# Designing a minibinder for an ATP-cone protein

The target is an ATP-cone domain-containing protein from Culicoidibacter larvae.

Target sequence: MSLTVYYHEVIKRDGLRERFDVIKIVNAIQKAAWATGTELDYEVVQQKITAPIERAVTERAMQVEEIQDMVEVALMQEYPKVAKAYILYRDTRNRERAKREAAREQNR

Starting binder: SENLSPEERKEVERINKKRLEIFNDLLKFWNEWKKSGYDKELARKYVKKYKKDVKKHLKPEDGKEILKLFVEDAKEVDEKKLRELLDIFEKEKV

Structure prediction before any mutation:
């Protein structure tokens, strides 16, 4: 099918748009759950975390950071240990991104 | 994507829902596989189910994308067992 597998876009930190793909959110939550030894109930994840985010992106264009904040709030309510690991992974990814940006500026 | 017909919009929504369902099933299986002591027959049964679900509901490209997203993070958890699972994916035919 020539249609995309997603319907909506999100706004990245650099202002560019990328496709919204809820699977990436679930995968990030699962990575954090693995790190904490937590077994997720995927129906809870869908109902309490990903479905609200999916509705929000249909209502307006959202920044990636807004979506990440929503995930963290919902995780703190449902899986606090997973939320902590998720936040730490997000911080790690942000630091690595900052290093790549700095290196690219130096090697231009 | 802003000018989708009602029929096109419904099909996109169906695809996205099915992609998510299949991805969640993959995560459930991965956790259950560990609990089983990495039973190879359980993995073969699951891989056949995965391939049938993708063939029935999605395009092959969707199945590859779902698996790629899973692989990139699962290898950090247990790369040896991930490689064993991927070998089963490669060998099983549907």
């Amino acid at each position: 099918m020539s249609l995309t597998v997603y319907y909506h876009e999100v706004i990245k930190r650099d202002g560019l748009r990328e496709r919204f793909d809820v699977i990436k959110i679930v995968n990030a939550i699962q990575k954090a759950a693995w790190a904490t030894g937590t077994e997720l109930d995927y129906e809870v994840v869908q109902q309490k975390i990903t479905a609200p985010i999916e509705r929000a992106v249909t209502e307006r264009a959202m920044q990636v950071e807004e979506i990440q904040d929503m995930v963290e709030v919902a995780l703190m309510q449902e899986y606090p240990k997973v939320a902590k690991a998720y936040i730490l992974y997000r911080d790690t990814r942000n630091r690595e991104r900052a290093k790549r940006e700095a290196a690219r500026e130096q090697n231009r | 994507s802003e000018n989708l017909s009602p029929e096109e919009r419904k099909e996109v929504e169906r695809i996205n829902k099915k992609r998510l369902e299949i991805f969640n099933d993959l995560l459930k299986f991965w956790n259950e596989w560990k609990k089983s002591g990495y039973d190879k027959e359980l993995a073969r049964k699951y891989v056949k189910k995965y391939k049938k679900d993708v063939k029935k509901h999605l395009k092959p490209e969707d199945g590859k994308e779902i698996l790629k997203l899973f692989v990139e993070d699962a290898k950090e958890v247990d790369e040896k067992k991930l490689r064993e699972l991927l070998d089963i994916f490669e060998k099983e035919k549907v």

All structures and outcomes here are computed, with each verdict resting on how a predicted interface scores and not on an experiment.

## The faces of helices 1 and 3

Problem 1. What does N24Q+K28R, a pair of replacements in binder helix 1, do to the starting design?

Solution. The pair is predicted to be harmless, with no clear gain. Binder Asn24 and Lys28 both rest against target Tyr42, and Gln24 and Arg28 do the same with similar chemistry. The starting design remains the parent, the best design so far and the basis of the next trial.

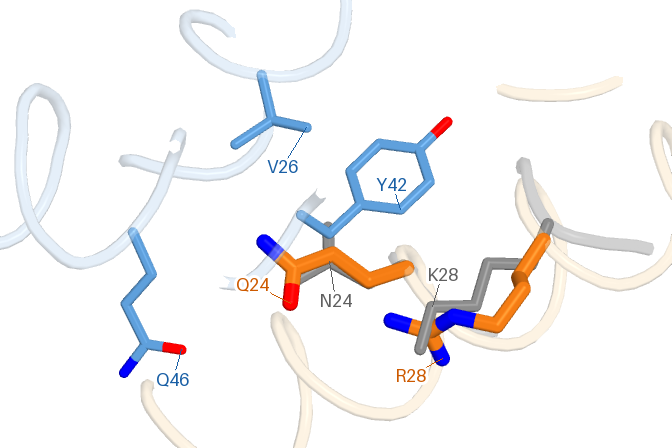
N24Q+K28R near target Val26, Tyr42 and Gln46, with old side chains in gray, new ones in orange and target residues in blue. These views use one predicted model apiece and draw its polar contacts as dashes; some don't hold up in repeat predictions, and the text doesn't count them.

Problem 2. How does D62E+L69E, in helix 3, compare with the parent?

Solution. It is favored by the calculation. Binder Leu69 lies against target Ile23 and has a backbone hydrogen bond with target Asn27. Glu69 keeps both, adds a salt bridge to target Lys24 and a further hydrogen bond to Asn27, and packs against these residues. Binder residue 62 only grazes the target, at Val5 before and Tyr6 after.

The pose also shifts, and binder Glu65 is no longer near the like charge of target Asp21. The polar contacts of Glu69 are a plausible cause of the gain, but neither replacement is tested alone. Both are carried forward.

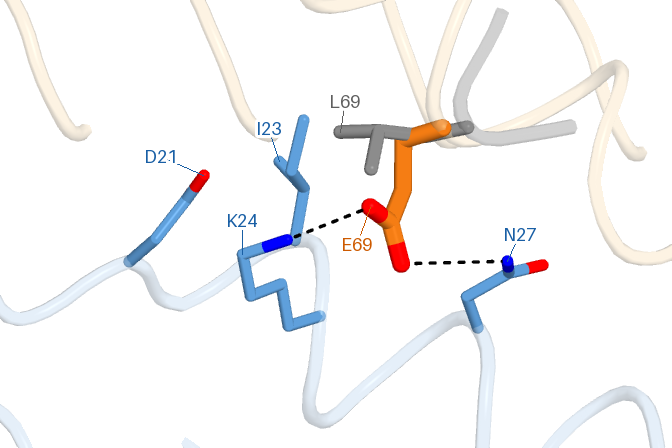
L69E with target Asp21, Ile23, Lys24 and Asn27.

Problem 3. What follows from L4Q+F23W, in the binder's opening loop and helix 1?

Solution. This trial is far inferior by the score. In the parent, binder Leu4 touches target Val5, while binder Phe23 sits against Ile23, Val26 and Asn27 of a target helix. The variant cannot be placed reliably, so its contacts are unknown. Tryptophan may be too large for the site, although the loop replacement could also contribute. The parent stays.

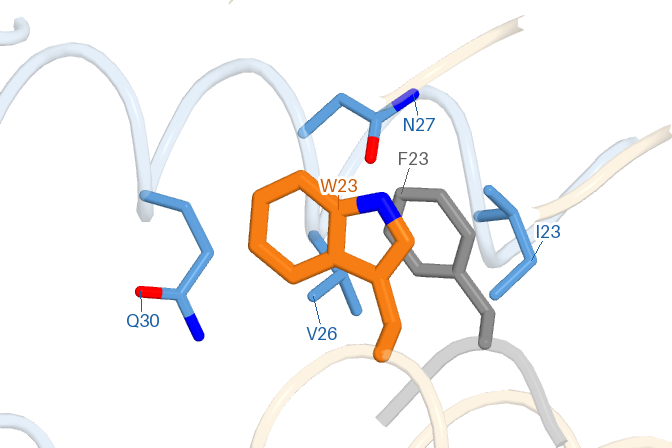
F23W with target Ile23, Val26, Asn27 and Gln30.

## Along helix 1

Problem 4. How does the design respond when N16H exchanges an amide for an imidazole ring?

Solution. The replacement is predicted to be harmful and is dropped. Binder Asn16 only brushes target Tyr6, His8, Val22 and Glu54, and His16 finds no lasting partner. The ring may fit less easily, but such faint contacts do not explain the result well.

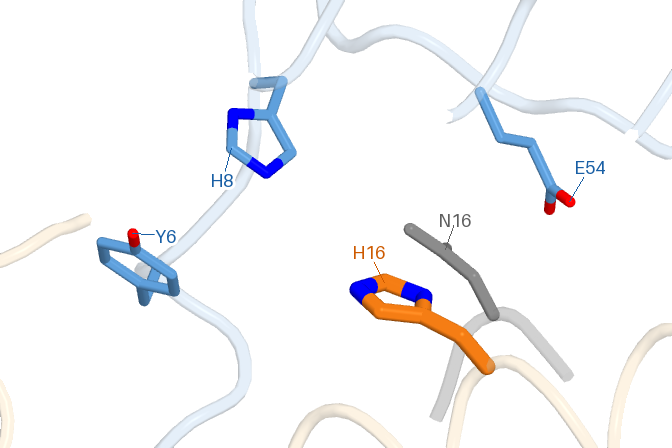
N16H with target Tyr6, His8 and Glu54.

Problem 5. What is the effect of E11L, which makes a charged position hydrophobic?

Solution. By the score it is level with the parent, which is retained. Binder Glu11 and Leu11 both lean on target Leu3, so this contact seems indifferent to charge. A hydrogen bond appears between binder Asn31 and target Tyr42 without changing the verdict.

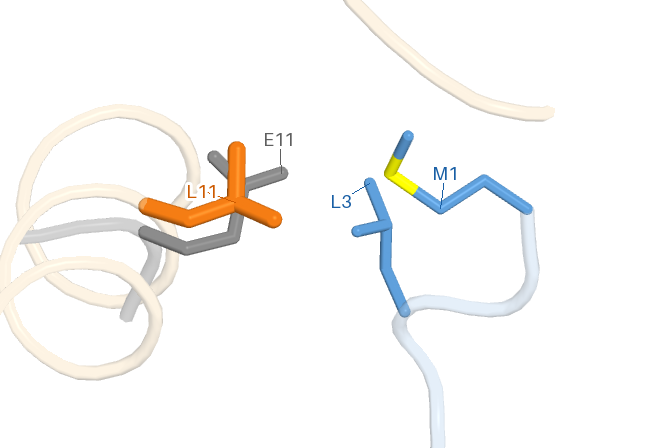
E11L beside target Met1 and Leu3.

Problem 6. Does the choice of positive side chain matter in R9K?

Solution. The calculation has no clear preference, so the parent stands. Binder Arg9 donates a hydrogen bond to the backbone of target Thr58, whereas Lys9 has no persistent contact. That bond apparently contributes little.

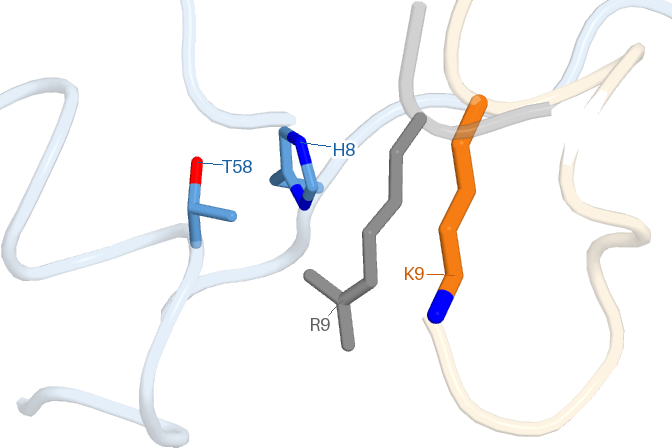
R9K with target His8 and Thr58.

Problem 7. What happens when N24L puts a nonpolar side chain in place of an amide?

Solution. N24L is predicted to be helpful and joins the parent. Binder Asn24 touches target Tyr42, and Leu24 keeps that contact while also reaching target Gln46. Leucine probably offers a better surface for the aromatic ring and the glutamine's methylene groups. This fits trial 1, where the longer but still polar Gln24, together with K28R, brings no gain.

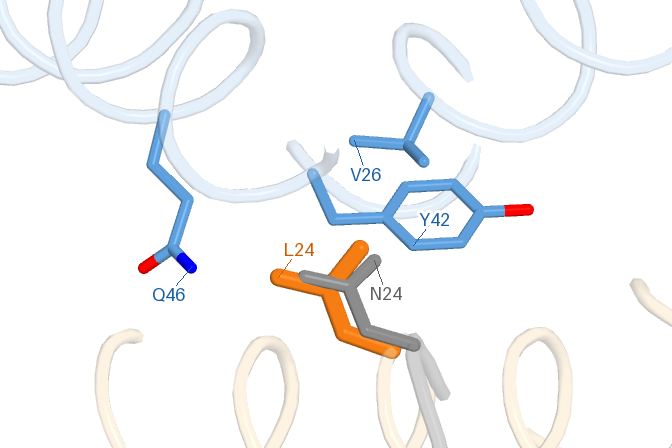
N24L among target Val26, Tyr42 and Gln46.

## The middle of helix 1 and the interface rim

Problem 8. How does F23I+E62D, spanning helices 1 and 3, fare?

Solution. It is strongly disfavored by the calculation and is not kept. Binder Ile23 still meets target Ile23 and Val26 but lacks the phenylalanine's contact with target Asn27. Binder Asp73 also loses its hydrogen bond and packing with Asn27, although binder Leu24 gains target Val26. Binder residue 62 has no stable contact in either form. Losing the broad aromatic ring is therefore the likelier cause, though the trial does not isolate it.

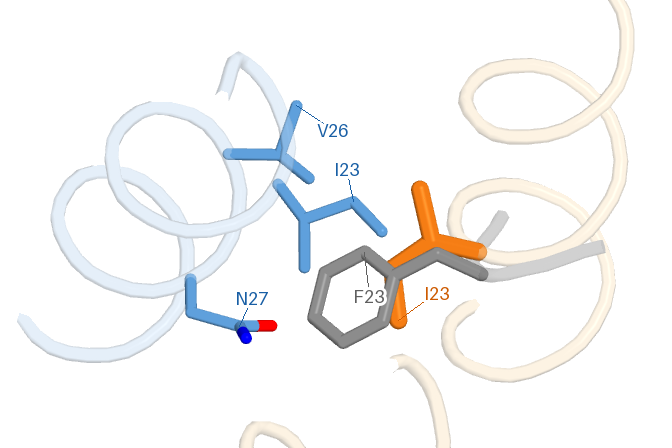
F23I against target Ile23, Val26 and Asn27.

Problem 9. What comes of E11P+E65K, a proline in helix 1 and a charge reversal in helix 3?

Solution. Together they are predicted to be harmless, and the parent is unchanged. Binder residue 11 has no lasting contact as either glutamate or proline. Binder Glu65 forms a salt bridge with target Arg19, which Lys65 cannot make. The pose shifts, and the binder's own Arg19 is no longer close to target Arg19, so relief of a repulsion may offset the lost attraction.

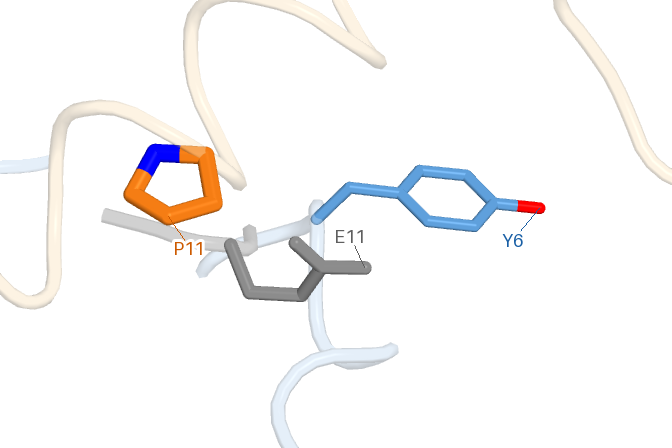
E11P near target Tyr6.

Problem 10. What does R9K do now that the parent carries Leu24?

Solution. It is again neutral by the score and is not adopted. In this background neither Arg9 nor Lys9 of the binder engages the target consistently, which suggests a peripheral position.

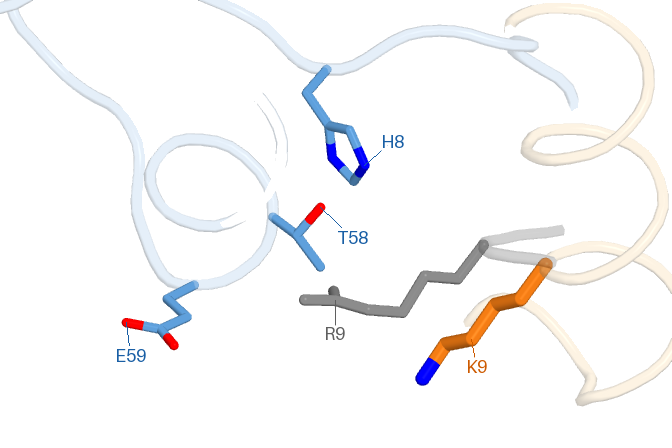
R9K with target His8, Thr58 and Glu59.

Problem 11. Where does V12I+F23Q, both in helix 1, stand against the parent?

Solution. The pair is predicted to be very harmful and is discarded. Binder Val12 nestles against target Tyr6, Tyr7 and His8, whereas Ile12 only skims target Thr4 and Tyr7. Binder Gln23 keeps target Ile23 and forms a hydrogen bond to target Asn27, but loses target Val26. The pose shifts, and binder Glu69 gives up its packing with target Ile23 and its backbone hydrogen bond with Asn27.

Every trial that replaces binder Phe23 fares much worse, which points to a close fit for the phenyl ring. Each includes a second replacement, however, so this remains an inference.

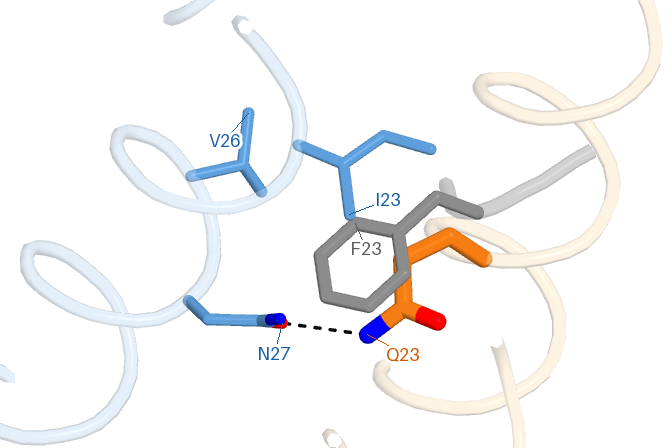
F23Q with target Ile23, Val26 and Asn27.

Problem 12. What is the result of L27M, an exchange between hydrophobic side chains in helix 1?

Solution. By the score it is far inferior, and the parent keeps Leu27. Both binder side chains lie against target Gln30, Trp34 and Tyr42, so the contacts do not explain the drop. Branched leucine may fill this space more snugly than the longer, more flexible methionine.

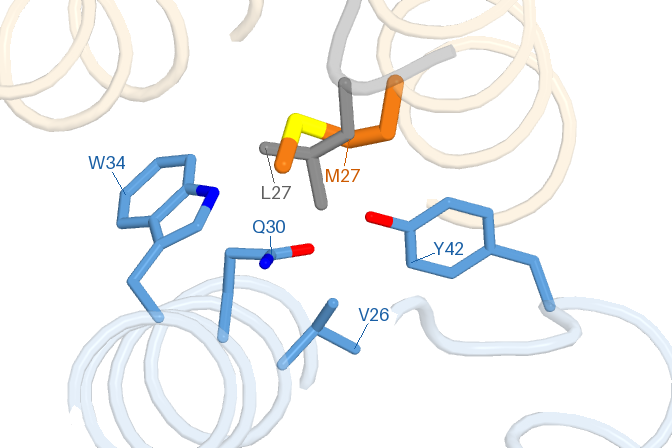
L27M among target Val26, Gln30, Trp34 and Tyr42.

## Helices 2 and 3

Problem 13. How does D73S, which removes a negative charge from helix 3, affect the design?

Solution. It is superior by the score and becomes the parent. Binder Asp73 forms a hydrogen bond to target Asn27 and touches both Asn27 and target Lys31. Ser73 preserves the hydrogen bond and packs against target Lys31 and Trp34. Elsewhere, binder Glu62 gains a salt bridge to target Arg19.

The starting design's salt bridge from Asp73 to target Lys31 is already absent before this trial. A small hydroxyl may thus supply the hydrogen bond without the cost of partly burying a charge.

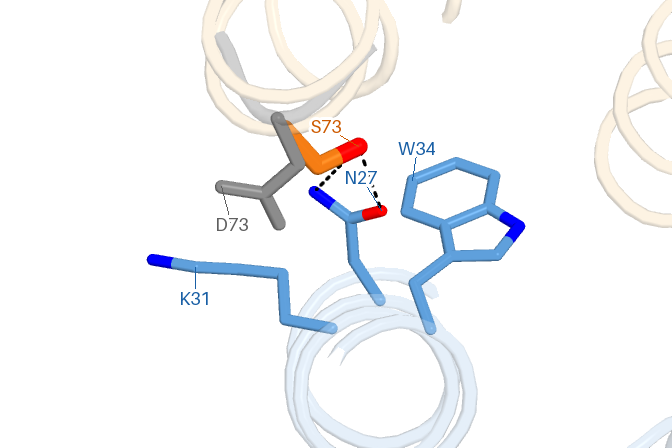
D73S with target Asn27, Lys31 and Trp34.

Problem 14. What does Y50F do by removing a hydroxyl from helix 2?

Solution. It is predicted to be harmless but is not carried forward. Neither Tyr50 nor Phe50 of the binder has a regular partner on the target. The hydrogen bond from binder Arg9 to target Thr58 disappears, again at no evident cost.

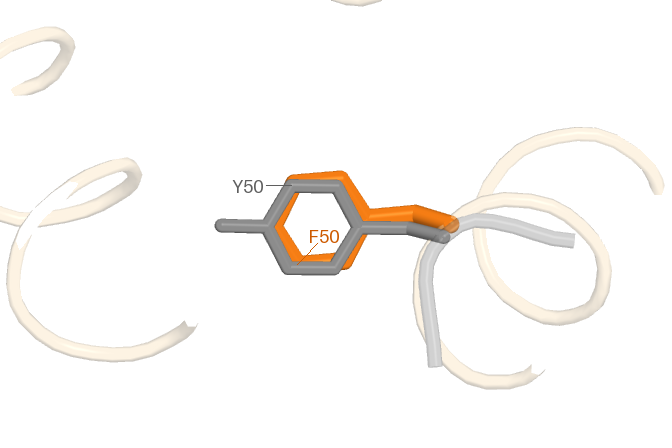
Y50F, with no target residue near enough to draw.

Problem 15. How does A74F, which adds an aromatic ring to helix 3, compare?

Solution. The calculation disfavors it, so Ala74 stays. This binder alanine only grazes target Trp34, while Phe74 packs against it. However, binder Leu27 loses target Gln30, binder Val12 loses target His8, and binder Arg9 loses its bond to target Thr58. The added bulk may disturb the seating of helix 1, outweighing the new contact.

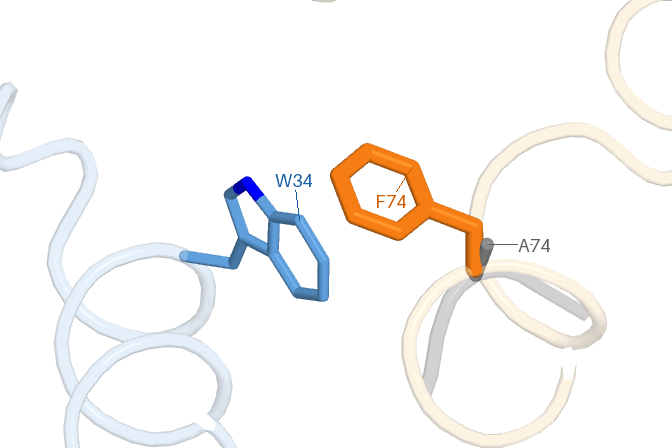
A74F beside target Trp34.

Problem 16. What follows from K52R in helix 2?

Solution. It is neither favored nor disfavored by the calculation, and the parent stands. The charge is conserved, and binder residue 52 has no sustained contact with the target in either form.

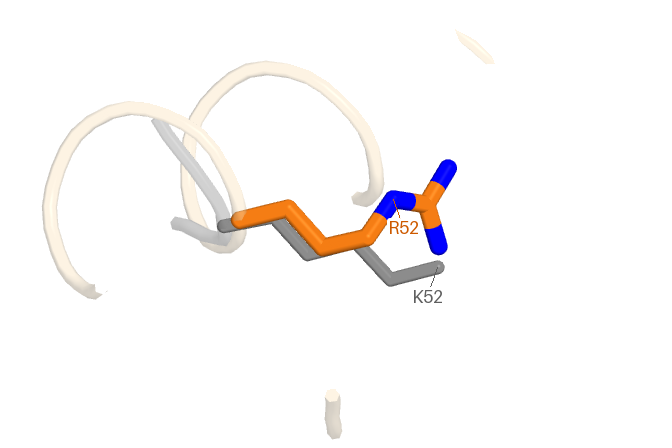
K52R, with no target residue close enough to show.

## The later turns of helix 1 and their neighbours

Problem 17. What happens when L27H introduces a polar ring into helix 1?

Solution. The replacement is predicted to be harmful and is set aside. Binder Leu27 spans target Gln30, Trp34 and Tyr42, but His27 retains only Gln30. The pose shifts: binder Asn16 gains target Tyr7 and Val22, while binder Glu8 loses target Tyr6, among other changes. Taken with L27M, this suggests that the site prefers leucine's shape as well as its nonpolar surface.

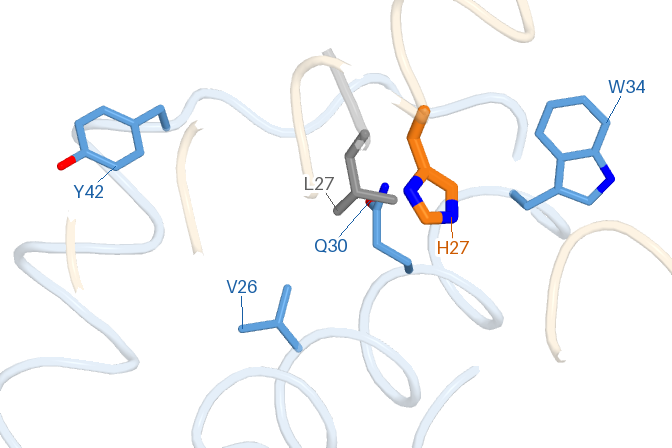
L27H among target Val26, Gln30, Trp34 and Tyr42.

Problem 18. What is the effect of K34E, a charge reversal late in helix 1?

Solution. The score is about the same, and the parent is retained. Neither Lys34 nor Glu34 of the binder holds a contact with the target, which probably explains why the sign of the charge matters little.

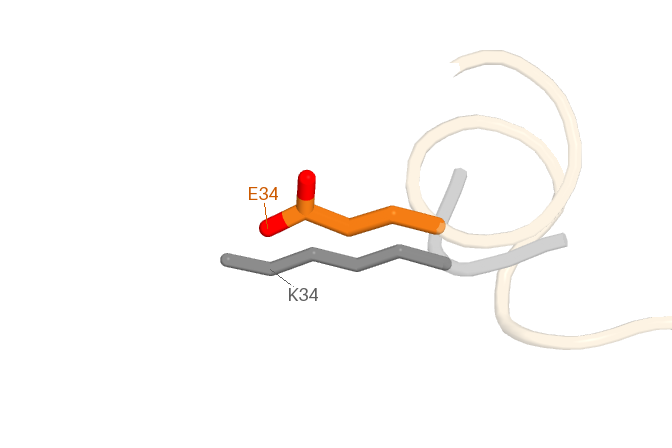
K34E, with no target residue within drawing range.

Problem 19. How does L20I+I66V, which alters aliphatic side chains in helices 1 and 3, fare?

Solution. It is inferior by the score and is not adopted. Binder Leu20 touches target Val22 and Gln46, while Ile20 reaches only Val22. Binder Ile66 rests on target Ile23, a contact that the shorter Val66 does not hold. Losses elsewhere include the salt bridge from binder Glu62 to target Arg19. Reduced reach at either position could be responsible.

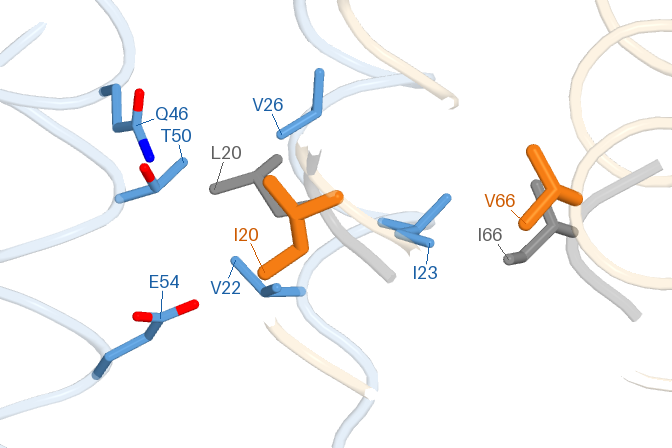
L20I+I66V with target Val22, Ile23, Val26, Gln46, Thr50 and Glu54.

## The whole interface

The best design overall comes from trial 13 and carries N24L+D62E+L69E+D73S. It is far superior to the start by the score, and its interface is predicted with confidence.

Final binder: SENLSPEERKEVERINKKRLEIFLDLLKFWNEWKKSGYDKELARKYVKKYKKDVKKHLKPEEGKEILKEFVESAKEVDEKKLRELLDIFEKEKV

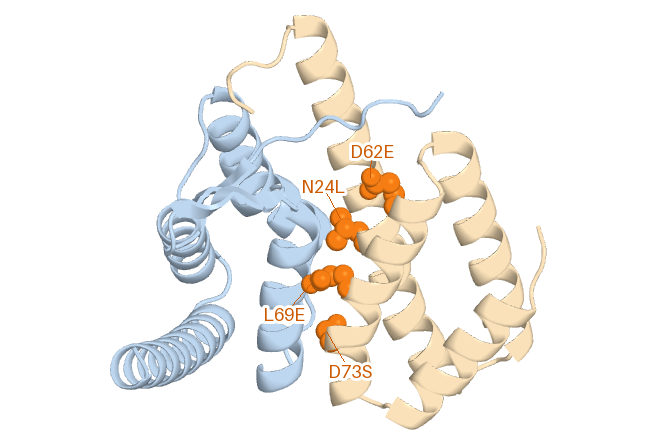
The final complex, with the target in pale blue, the binder in pale orange and side chains that differ from the start as orange spheres.

The predictions favor a closely fitted hydrophobic stripe on binder helix 1. Phe23 covers target Ile23, Val26 and Asn27, Leu27 meets target Gln30, Trp34 and Tyr42, and Leu24 lies against target Tyr42 and Gln46. Single replacements support leucine at binder positions 24 and 27, while the case for binder Phe23, Leu20 and Ile66 rests on paired ones.

On helix 3, they favor a small hydrogen-bonding serine at position 73, facing target Asn27. They also favor glutamates at binder positions 62 and 69, introduced together, which in the final model pair with target Arg19 and Lys24 respectively. The replacements tried at binder positions 9, 11, 34, 50 and 52 make little difference.

The predictions argue against methionine or histidine at binder position 27, histidine at 16 and a bulky ring at 74. With less certainty about the individual cause, they also argue against replacing binder Phe23 or reducing the reach of Leu20 and Ile66.